The target was the conjugal transfer protein TraO from Pseudomonadota, with the sequence used here: MKQRLLVMNGQKLVQDEKAPGKWETVNVEKAGALKPAIYNIYLSQQADKTAAHSGVILHANKESIYQQSGRDFVQHKRSDFDKVPEIGSAKIITYSAESGRAQVDTPTQTQSRGVKR

The starting binder was a nanobody, numbered sequentially rather than by an antibody scheme: QVQLVESGGGLVQPGGSLRLSCAASGFTFPSNSINILGWFRQAPGQGLEAVAAIFDDSGSTYYADSVKGRFTISRDNSKNTLYLQMNSLRAEDTAVYYCAAMGFPLDDSGLVEYYWGQGTLVTVSS

Predicted complex (target, then binder):
């Protein structure tokens, strides 16, 4: 069953495709800083653990954490994380080659003191 | 250049109906740069609320819970016009209504385009 997110009004509507073209909202969550859009997370690809994945955290459930990375959607295993990163935040996700655990960093340009002086 | 012009606002009694129109020019929908069309409203002293939206994927729609079942968003591609049919109007629907065209990039480049009309006042009062 395909799942997507419809974001509007600060709400994230989690939707299942119950029939072709027929989407039903099965849960409503806070959108955080997510931009209004339809995010077709059913098109996500499993994270390549040898690469860094940079982008906005879209959604999480018991099994997965979804991230928009450029034009793609990336699916991370929830079990590789200690906690879910903030929805709507931009994060850099890498994986330890030794443990396979996710390492979550915040892009530094959002906190640069040199820009504000 | 994108232009949006709303019309159809006015004074109406509770339980009445109005149809708002938004004449659009300078783009076609959907396009590479505009992927959401919508109606927003702002009551005095309140923030903007998205009332209804049409997405570019196959005509998926969104309605705020406060208007679901009463309001209908639609468009006429031949006239490049967006509509909002408002039925069973209530005093709390009193607001300035804005037509909006929005473009969100499909990547994280940060290029986002927002275009707004001038607004049209809807007053629902006895």
């Amino acid at each position: 069953m395909k799942q997507r997110l419809l974001v509007m009004n600060g709400q994230k509507l989690v939707q299942d495709e119950k029939a072709p073209g027929k989407w039903e909202t099965v849960n409503v969550e806070k959108a955080g800083a997510l931009k209004p859009a339809i995010y077709n997370i059913y098109l996500s690809q499993q994270a390549d653990k040898t690469a860094a994945h940079s982008g906005v955290i879209l959604h999480a459930n018991k099994e997965s954490i979804y991230q928009q990375s450029g034009r793609d959607f990336v699916q991370h295993k929830r079990s590789d994380f200690d906690k879910v990163p903030e929805i709507g935040s931009a994060k850099i996700i890498t994986y330890s080659a030794e443990s396979g655990r996710a390492q979550v960093d915040t892009p530094t340009q959002t906190q640069s003191r040199g820009v504000k002086r | 250049q994108v232009q949006l012009v709303e019309s159809g606002g006015g004074l109406v009694q509770p339980g009445g109906s109005l149809r708002l129109s938004c004449a659009a020019s300078g783009f076609t929908f959907p396009s590479n740069s505009i992927n959401i069309l919508g109606w927003f409203r702002q009551a005095p002293g309140q923030g903007l609320e998205a009332v209804a939206a049409i997405f570019d994927d196959s005509g998926s729609t969104y309605y705020a819970d406060s208007v679901k079942g009463r309001f209908t968003i639609s468009r006429d591609n031949s006239k490049n016009t967006l509509y909002l049919q408002m039925n069973s109007l209530r005093a709390e629907d009193t607001a300035v209504y804005y037509c909006a065209a929005m473009g969100f990039p499909l990547d994280d480049s940060g290029l986002v385009e927002y275009y707004w009309g001038q607004g049209t006042l809807v007053t629902v009062s006895s």

Every structure and outcome below was computed, and none came from measurement.

The first mutant changed Tyr62 to Val in the binder's CDR2. The tyrosine lay against the target's Leu6, Met8, Asn9 and Leu13 and hydrogen-bonded to Asn9 and Gln11. Predicted binding was much weaker, so the starting design remained the baseline. No reliable pose emerged, probably because valine could neither span that largely hydrophobic patch nor supply a hydroxyl.

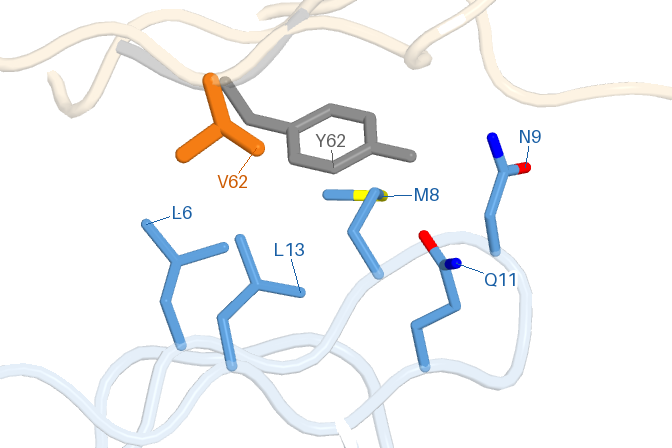
Tyr62 to Val, overlaid on the earlier pose, with the old side chain gray, the new one orange and target residues Leu6, Met8, Asn9, Gln11 and Leu13 blue. These views use one predicted model apiece and draw its polar contacts as dashes; only those that persist from model to model count as bonds in the text.

In CDR3, Asp107 to Asn altered a residue that touched the target's Gly70 and formed a salt bridge with Arg71. The replacement was predicted to be deleterious and was dropped. The binder's placement became uncertain, perhaps because the loop had lost negative charge near a basic part of the target.

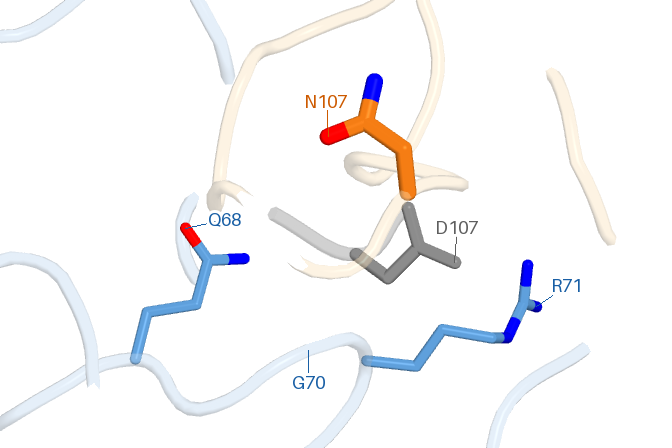
Asp107 to Asn, with target residues Gln68, Gly70 and Arg71.

The binder's Ser60, in CDR2, hydrogen-bonded to the target's Arg4. With Ser60 to Arg, predicted affinity decreased sharply, and serine was kept. The complex could not be modelled with confidence. A long, charged side chain may have fitted poorly where a small hydroxyl had met Arg4.

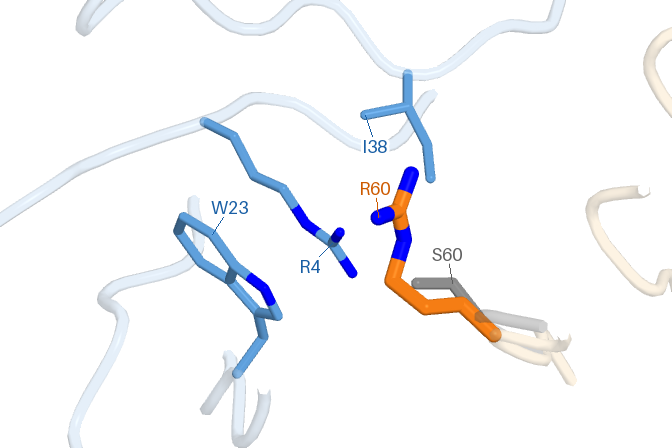
Ser60 to Arg, overlaid on the earlier pose, with target residues Arg4, Trp23 and Ile38.

Asp57 to Ser changed another CDR2 partner of the target's Arg4, this one joined to it by a salt bridge. It was predicted to be highly damaging, and the baseline stood. No dependable pose was found, suggesting that a neutral hydroxyl could not stand in for the carboxylate.

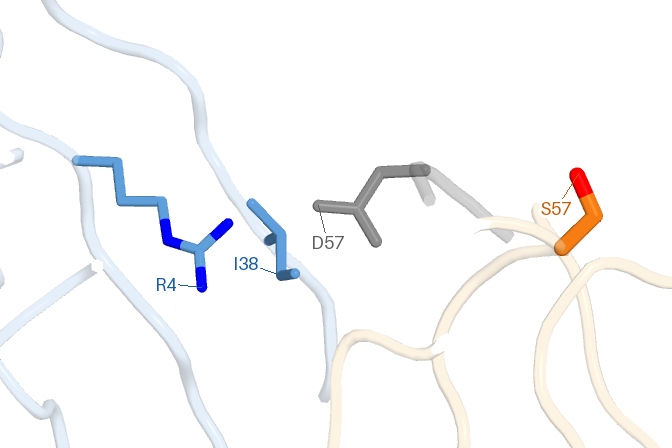
Asp57 to Ser, overlaid on the earlier pose, with target residues Arg4 and Ile38.

Next came Leu111 to Glu, at a CDR3 position with no lasting target contact. Predicted affinity increased, and this mutant became the baseline. The glutamate made no stable contact either, while the binder's Leu106 lost a backbone hydrogen bond to the target's Gln68, and Asp107 lost its packing and salt bridge with the target's Arg71. The contacts did not explain the gain, though they implied that this salt bridge was dispensable.

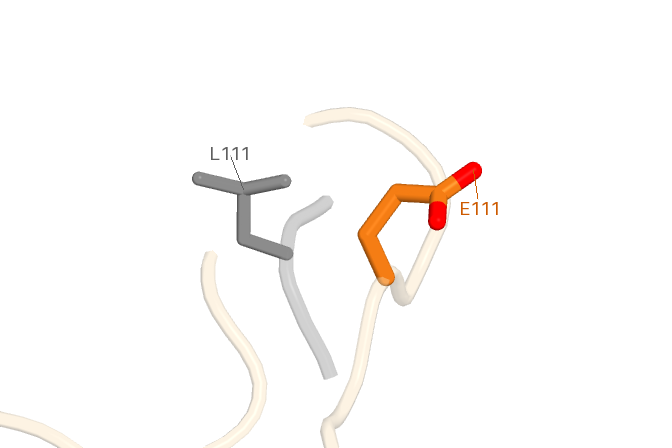
Leu111 to Glu, with no target residue near enough to draw.

Further along CDR3, Tyr114 to Phe removed the hydroxyl from a residue that only grazed the target's Pro36. The change was predicted to be about neutral and was not carried forward. Phenylalanine had no persistent target contact. The binder's Leu106 regained its backbone hydrogen bond to Gln68, and Val112 lost touch with the target's Lys35. The hydroxyl seemed to matter little.

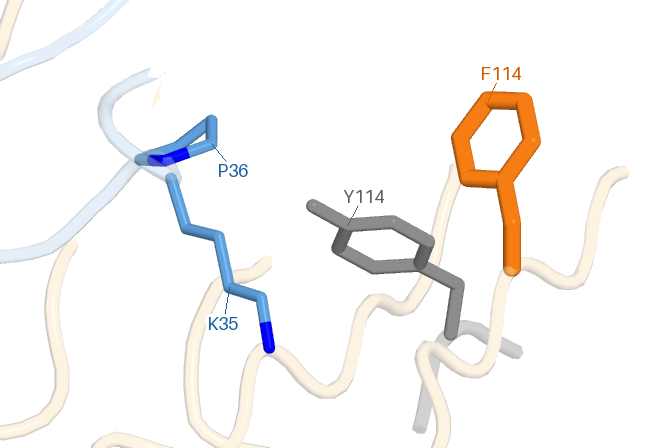
Tyr114 to Phe, with target residues Lys35 and Pro36.

Phe55 to Tyr added a hydroxyl to a CDR2 ring nestled among the target's Leu6, Met8, Ala37 and Ile38. Predicted binding was far weaker, so phenylalanine stayed. The mutant had no convincing pose. These nonpolar strand residues probably offered a hydroxyl neither room nor a hydrogen-bond partner to make up for leaving water.

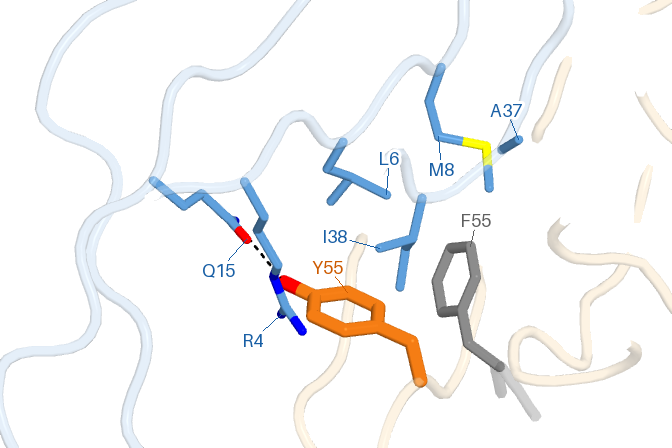
Phe55 to Tyr, with target residues including Leu6, Met8, Ala37 and Ile38.

Asp57 to Thr put a branched, neutral residue in place of the binder's salt-bridge partner for the target's Arg4. This was predicted to be strongly deleterious and was discarded. The binder shifted, and threonine held no regular contact with the target. As with serine, the missing charge was the likely cause.

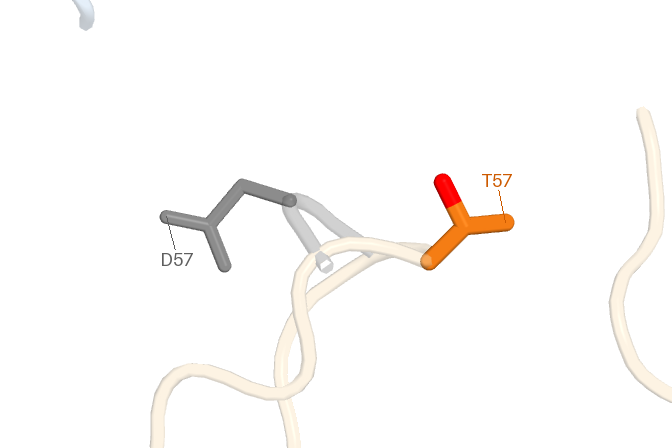
Asp57 to Thr, with the old binder overlaid on the new pose and no target residue near enough to draw.

In CDR1, Asn35 to Leu changed a residue that did not consistently touch the target. Predicted affinity decreased greatly, leaving the baseline in place. Leucine did not engage the target either, but the pose moved and the binder's Trp116 met the target's Arg117. Direct contacts left the loss unexplained, although asparagine may have helped to shape its own loop.

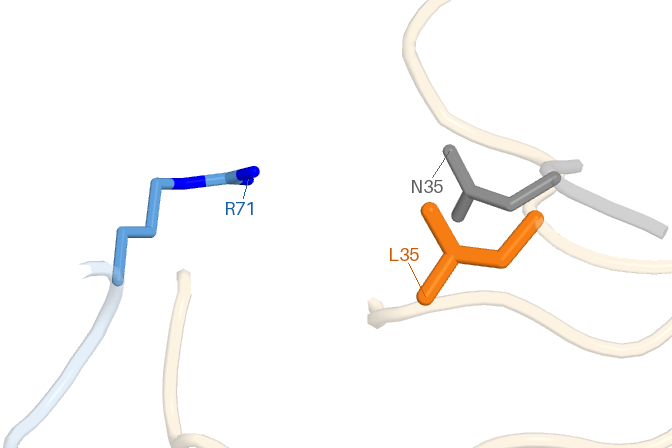
Asn35 to Leu, with target residue Arg71.

Tyr62 to His placed a different ring in CDR2, where the baseline's tyrosine rested on the target's Leu6, Met8 and Leu13 and hydrogen-bonded to Asn9. It was predicted to be very damaging and was not kept. No clear binding pose resulted. Aromatic character alone seemed insufficient, since histidine was smaller and more polar than tyrosine.

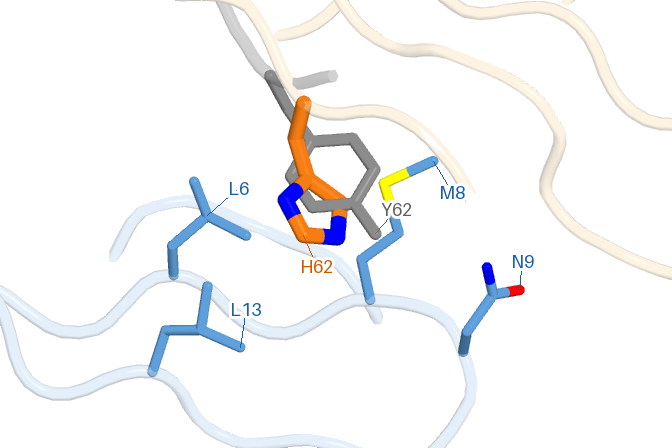
Tyr62 to His, with target residues Leu6, Met8, Asn9 and Leu13.

Gly110 to Glu added an acidic side chain to a CDR3 position that lightly brushed the target's Lys35. Predicted binding was weaker, and glycine was retained. The new residue made a backbone hydrogen bond to Lys35, which did not account for the decline. The loop may have needed glycine's flexibility.

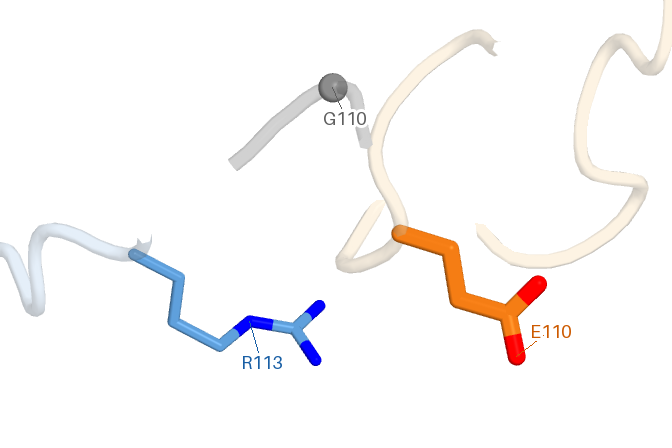
Gly110 to Glu, with the old binder overlaid on the new pose, beside target residue Arg113.

Asp57 to Ala left just a methyl group where CDR2 had paired with the target's Arg4. A large decrease in predicted affinity followed, and the baseline was unchanged. Alanine had no lasting target contact, and in the altered pose the binder's Met102 leaned on the target's Pro36. The lost salt bridge had probably helped to orient the binder.

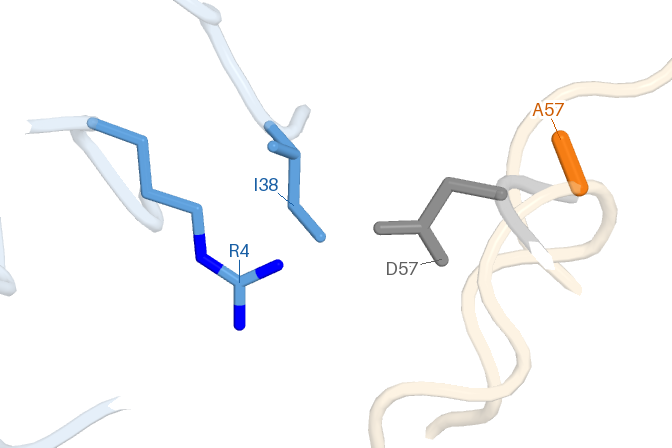
Asp57 to Ala, with target residues Arg4 and Ile38.

Ser60 to Glu offered the target's Arg4 a carboxylate in place of a hydrogen-bonding hydroxyl. The replacement was predicted to be severely deleterious and was set aside. Glutamate did form a salt bridge with Arg4, and the binder moved, bringing its Asp108 against the target's Ser54. However, Asp57 lost its own bridge to Arg4, and Phe55 came away from the target's Leu6 and Met8. Together with the arginine mutant, this suggested that position 60 suited a small residue better than a long one of either charge.

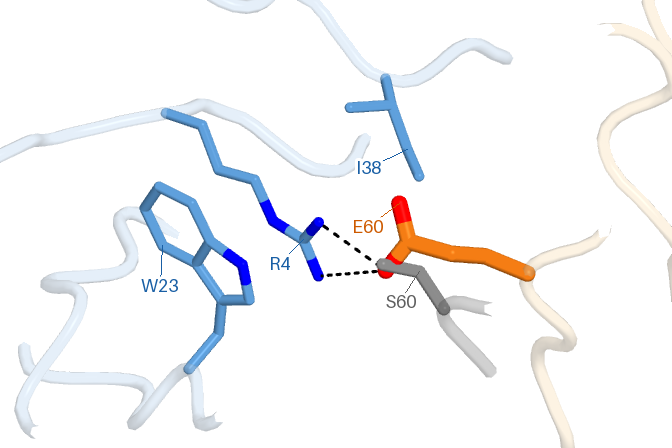
Ser60 to Glu, with target residues Arg4, Trp23 and Ile38.

Asn35 to Met put a flexible, nonpolar chain at the CDR1 position that lacked a regular target partner. Predicted binding was much weaker, so asparagine remained. The mutant could not be placed reliably. Contacts again gave no explanation, but both hydrophobic replacements may have disturbed the loop.

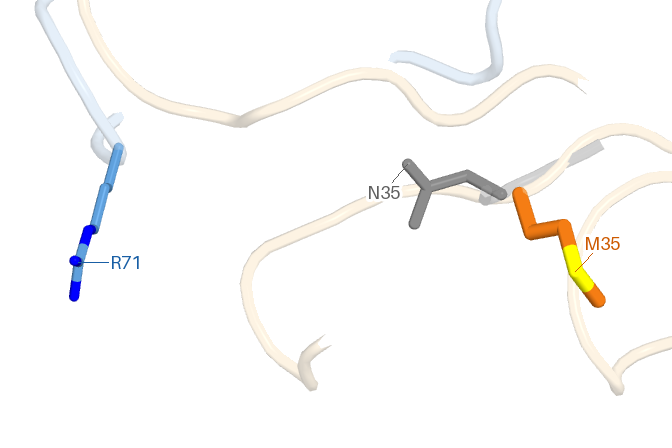
Asn35 to Met, with target residue Arg71.

Asp57 to Lys reversed the charge on the binder's side of the salt bridge to the target's Arg4. Predicted affinity decreased steeply, and the mutant was dropped. No trustworthy pose was obtained. Repulsion may have contributed, but the neutral replacements suggested that losing the carboxylate was harmful enough.

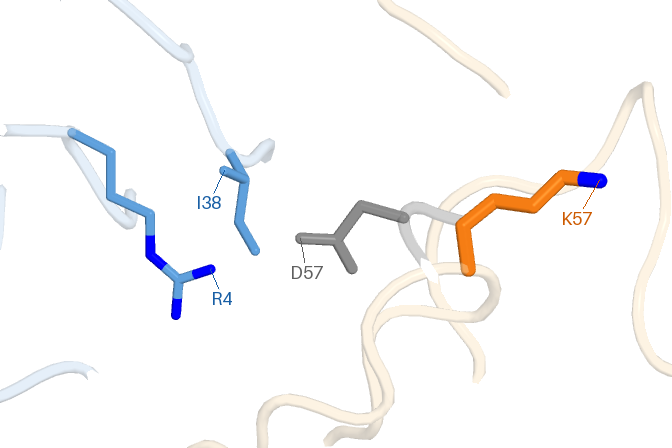
Asp57 to Lys, with target residues Arg4 and Ile38.

In CDR3, Met102 to Pro changed a residue with no sustained target contact in the baseline. It was predicted to be highly damaging, and methionine stayed. The pose became uncertain. With no direct contact to lose, a plausible cause was that proline's constrained backbone distorted the start of the loop.

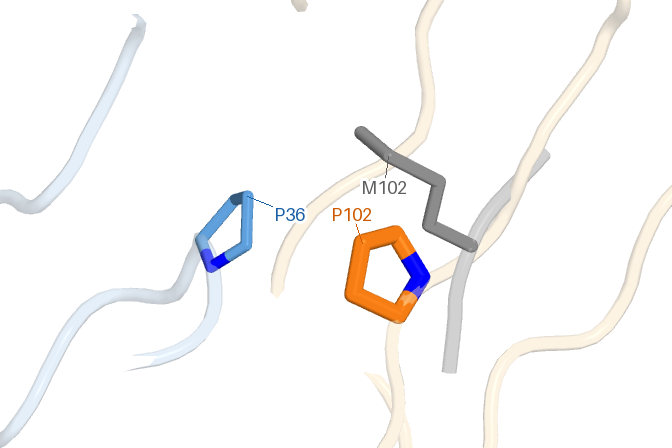
Met102 to Pro, with target residue Pro36.

Val112 to Tyr enlarged a CDR3 residue that sat against the target's Lys35. Predicted binding was much stronger, and the mutant became the baseline. The pose shifted, with tyrosine contacting the target's Lys35 and Pro36 and hydrogen-bonding to the Pro36 backbone. The ring probably covered more of this target loop, while the hydroxyl added a polar anchor that valine could not provide.

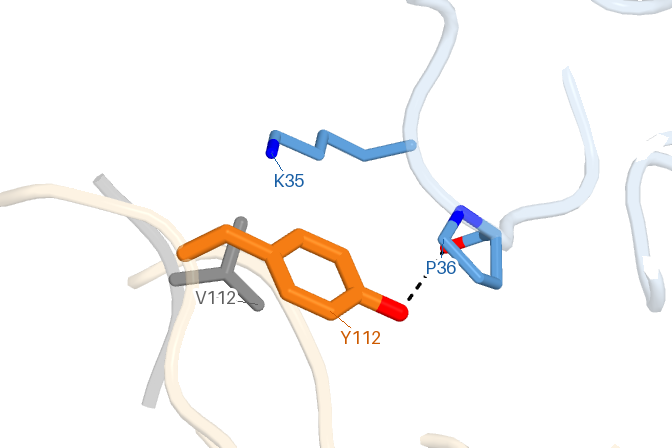
Val112 to Tyr, with target residues Lys35 and Pro36.

The best design overall combined Leu111 to Glu with Val112 to Tyr. Its interface was modelled with confidence, and its predicted binding was far stronger than that of the start.

Its sequence was: QVQLVESGGGLVQPGGSLRLSCAASGFTFPSNSINILGWFRQAPGQGLEAVAAIFDDSGSTYYADSVKGRFTISRDNSKNTLYLQMNSLRAEDTAVYYCAAMGFPLDDSGEYEYYWGQGTLVTVSS

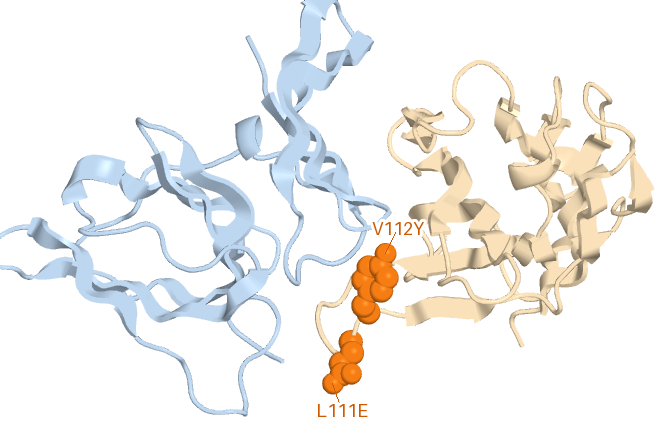
The whole final complex, with the target pale blue, the binder pale orange and the side chains from Leu111 to Glu and Val112 to Tyr as orange spheres.

The predictions favored a binder whose CDR2 covered the target's hydrophobic strands and held its Arg4. That meant a nonpolar phenylalanine ring at binder position 55, and tyrosine at 62 to lie over the target's Leu6, Met8 and Leu13 while hydrogen-bonding to Asn9 and Gln11. Arg4 was best met by aspartate at 57 and a small serine at 60. The binder's Ile36 and Ala50 also touched the target's Met8, but were never varied.

In CDR3, the predictions favored tyrosine at 112, against the target's Lys35 and Pro36, and glutamate over leucine at 111, for reasons the contacts did not reveal. The binder's Met102, Phe104, Leu106 and Asp108 completed the final interface, with Asp108 forming a salt bridge to the target's Arg113. The predictions argued against removing the acid at 57 or 107, adding a hydroxyl at 55, shrinking 62 or putting a long, charged residue at 60. They also disfavored hydrophobic residues at binder position 35, proline at 102 and glutamate at 110, where loop shape may have mattered more than direct contact.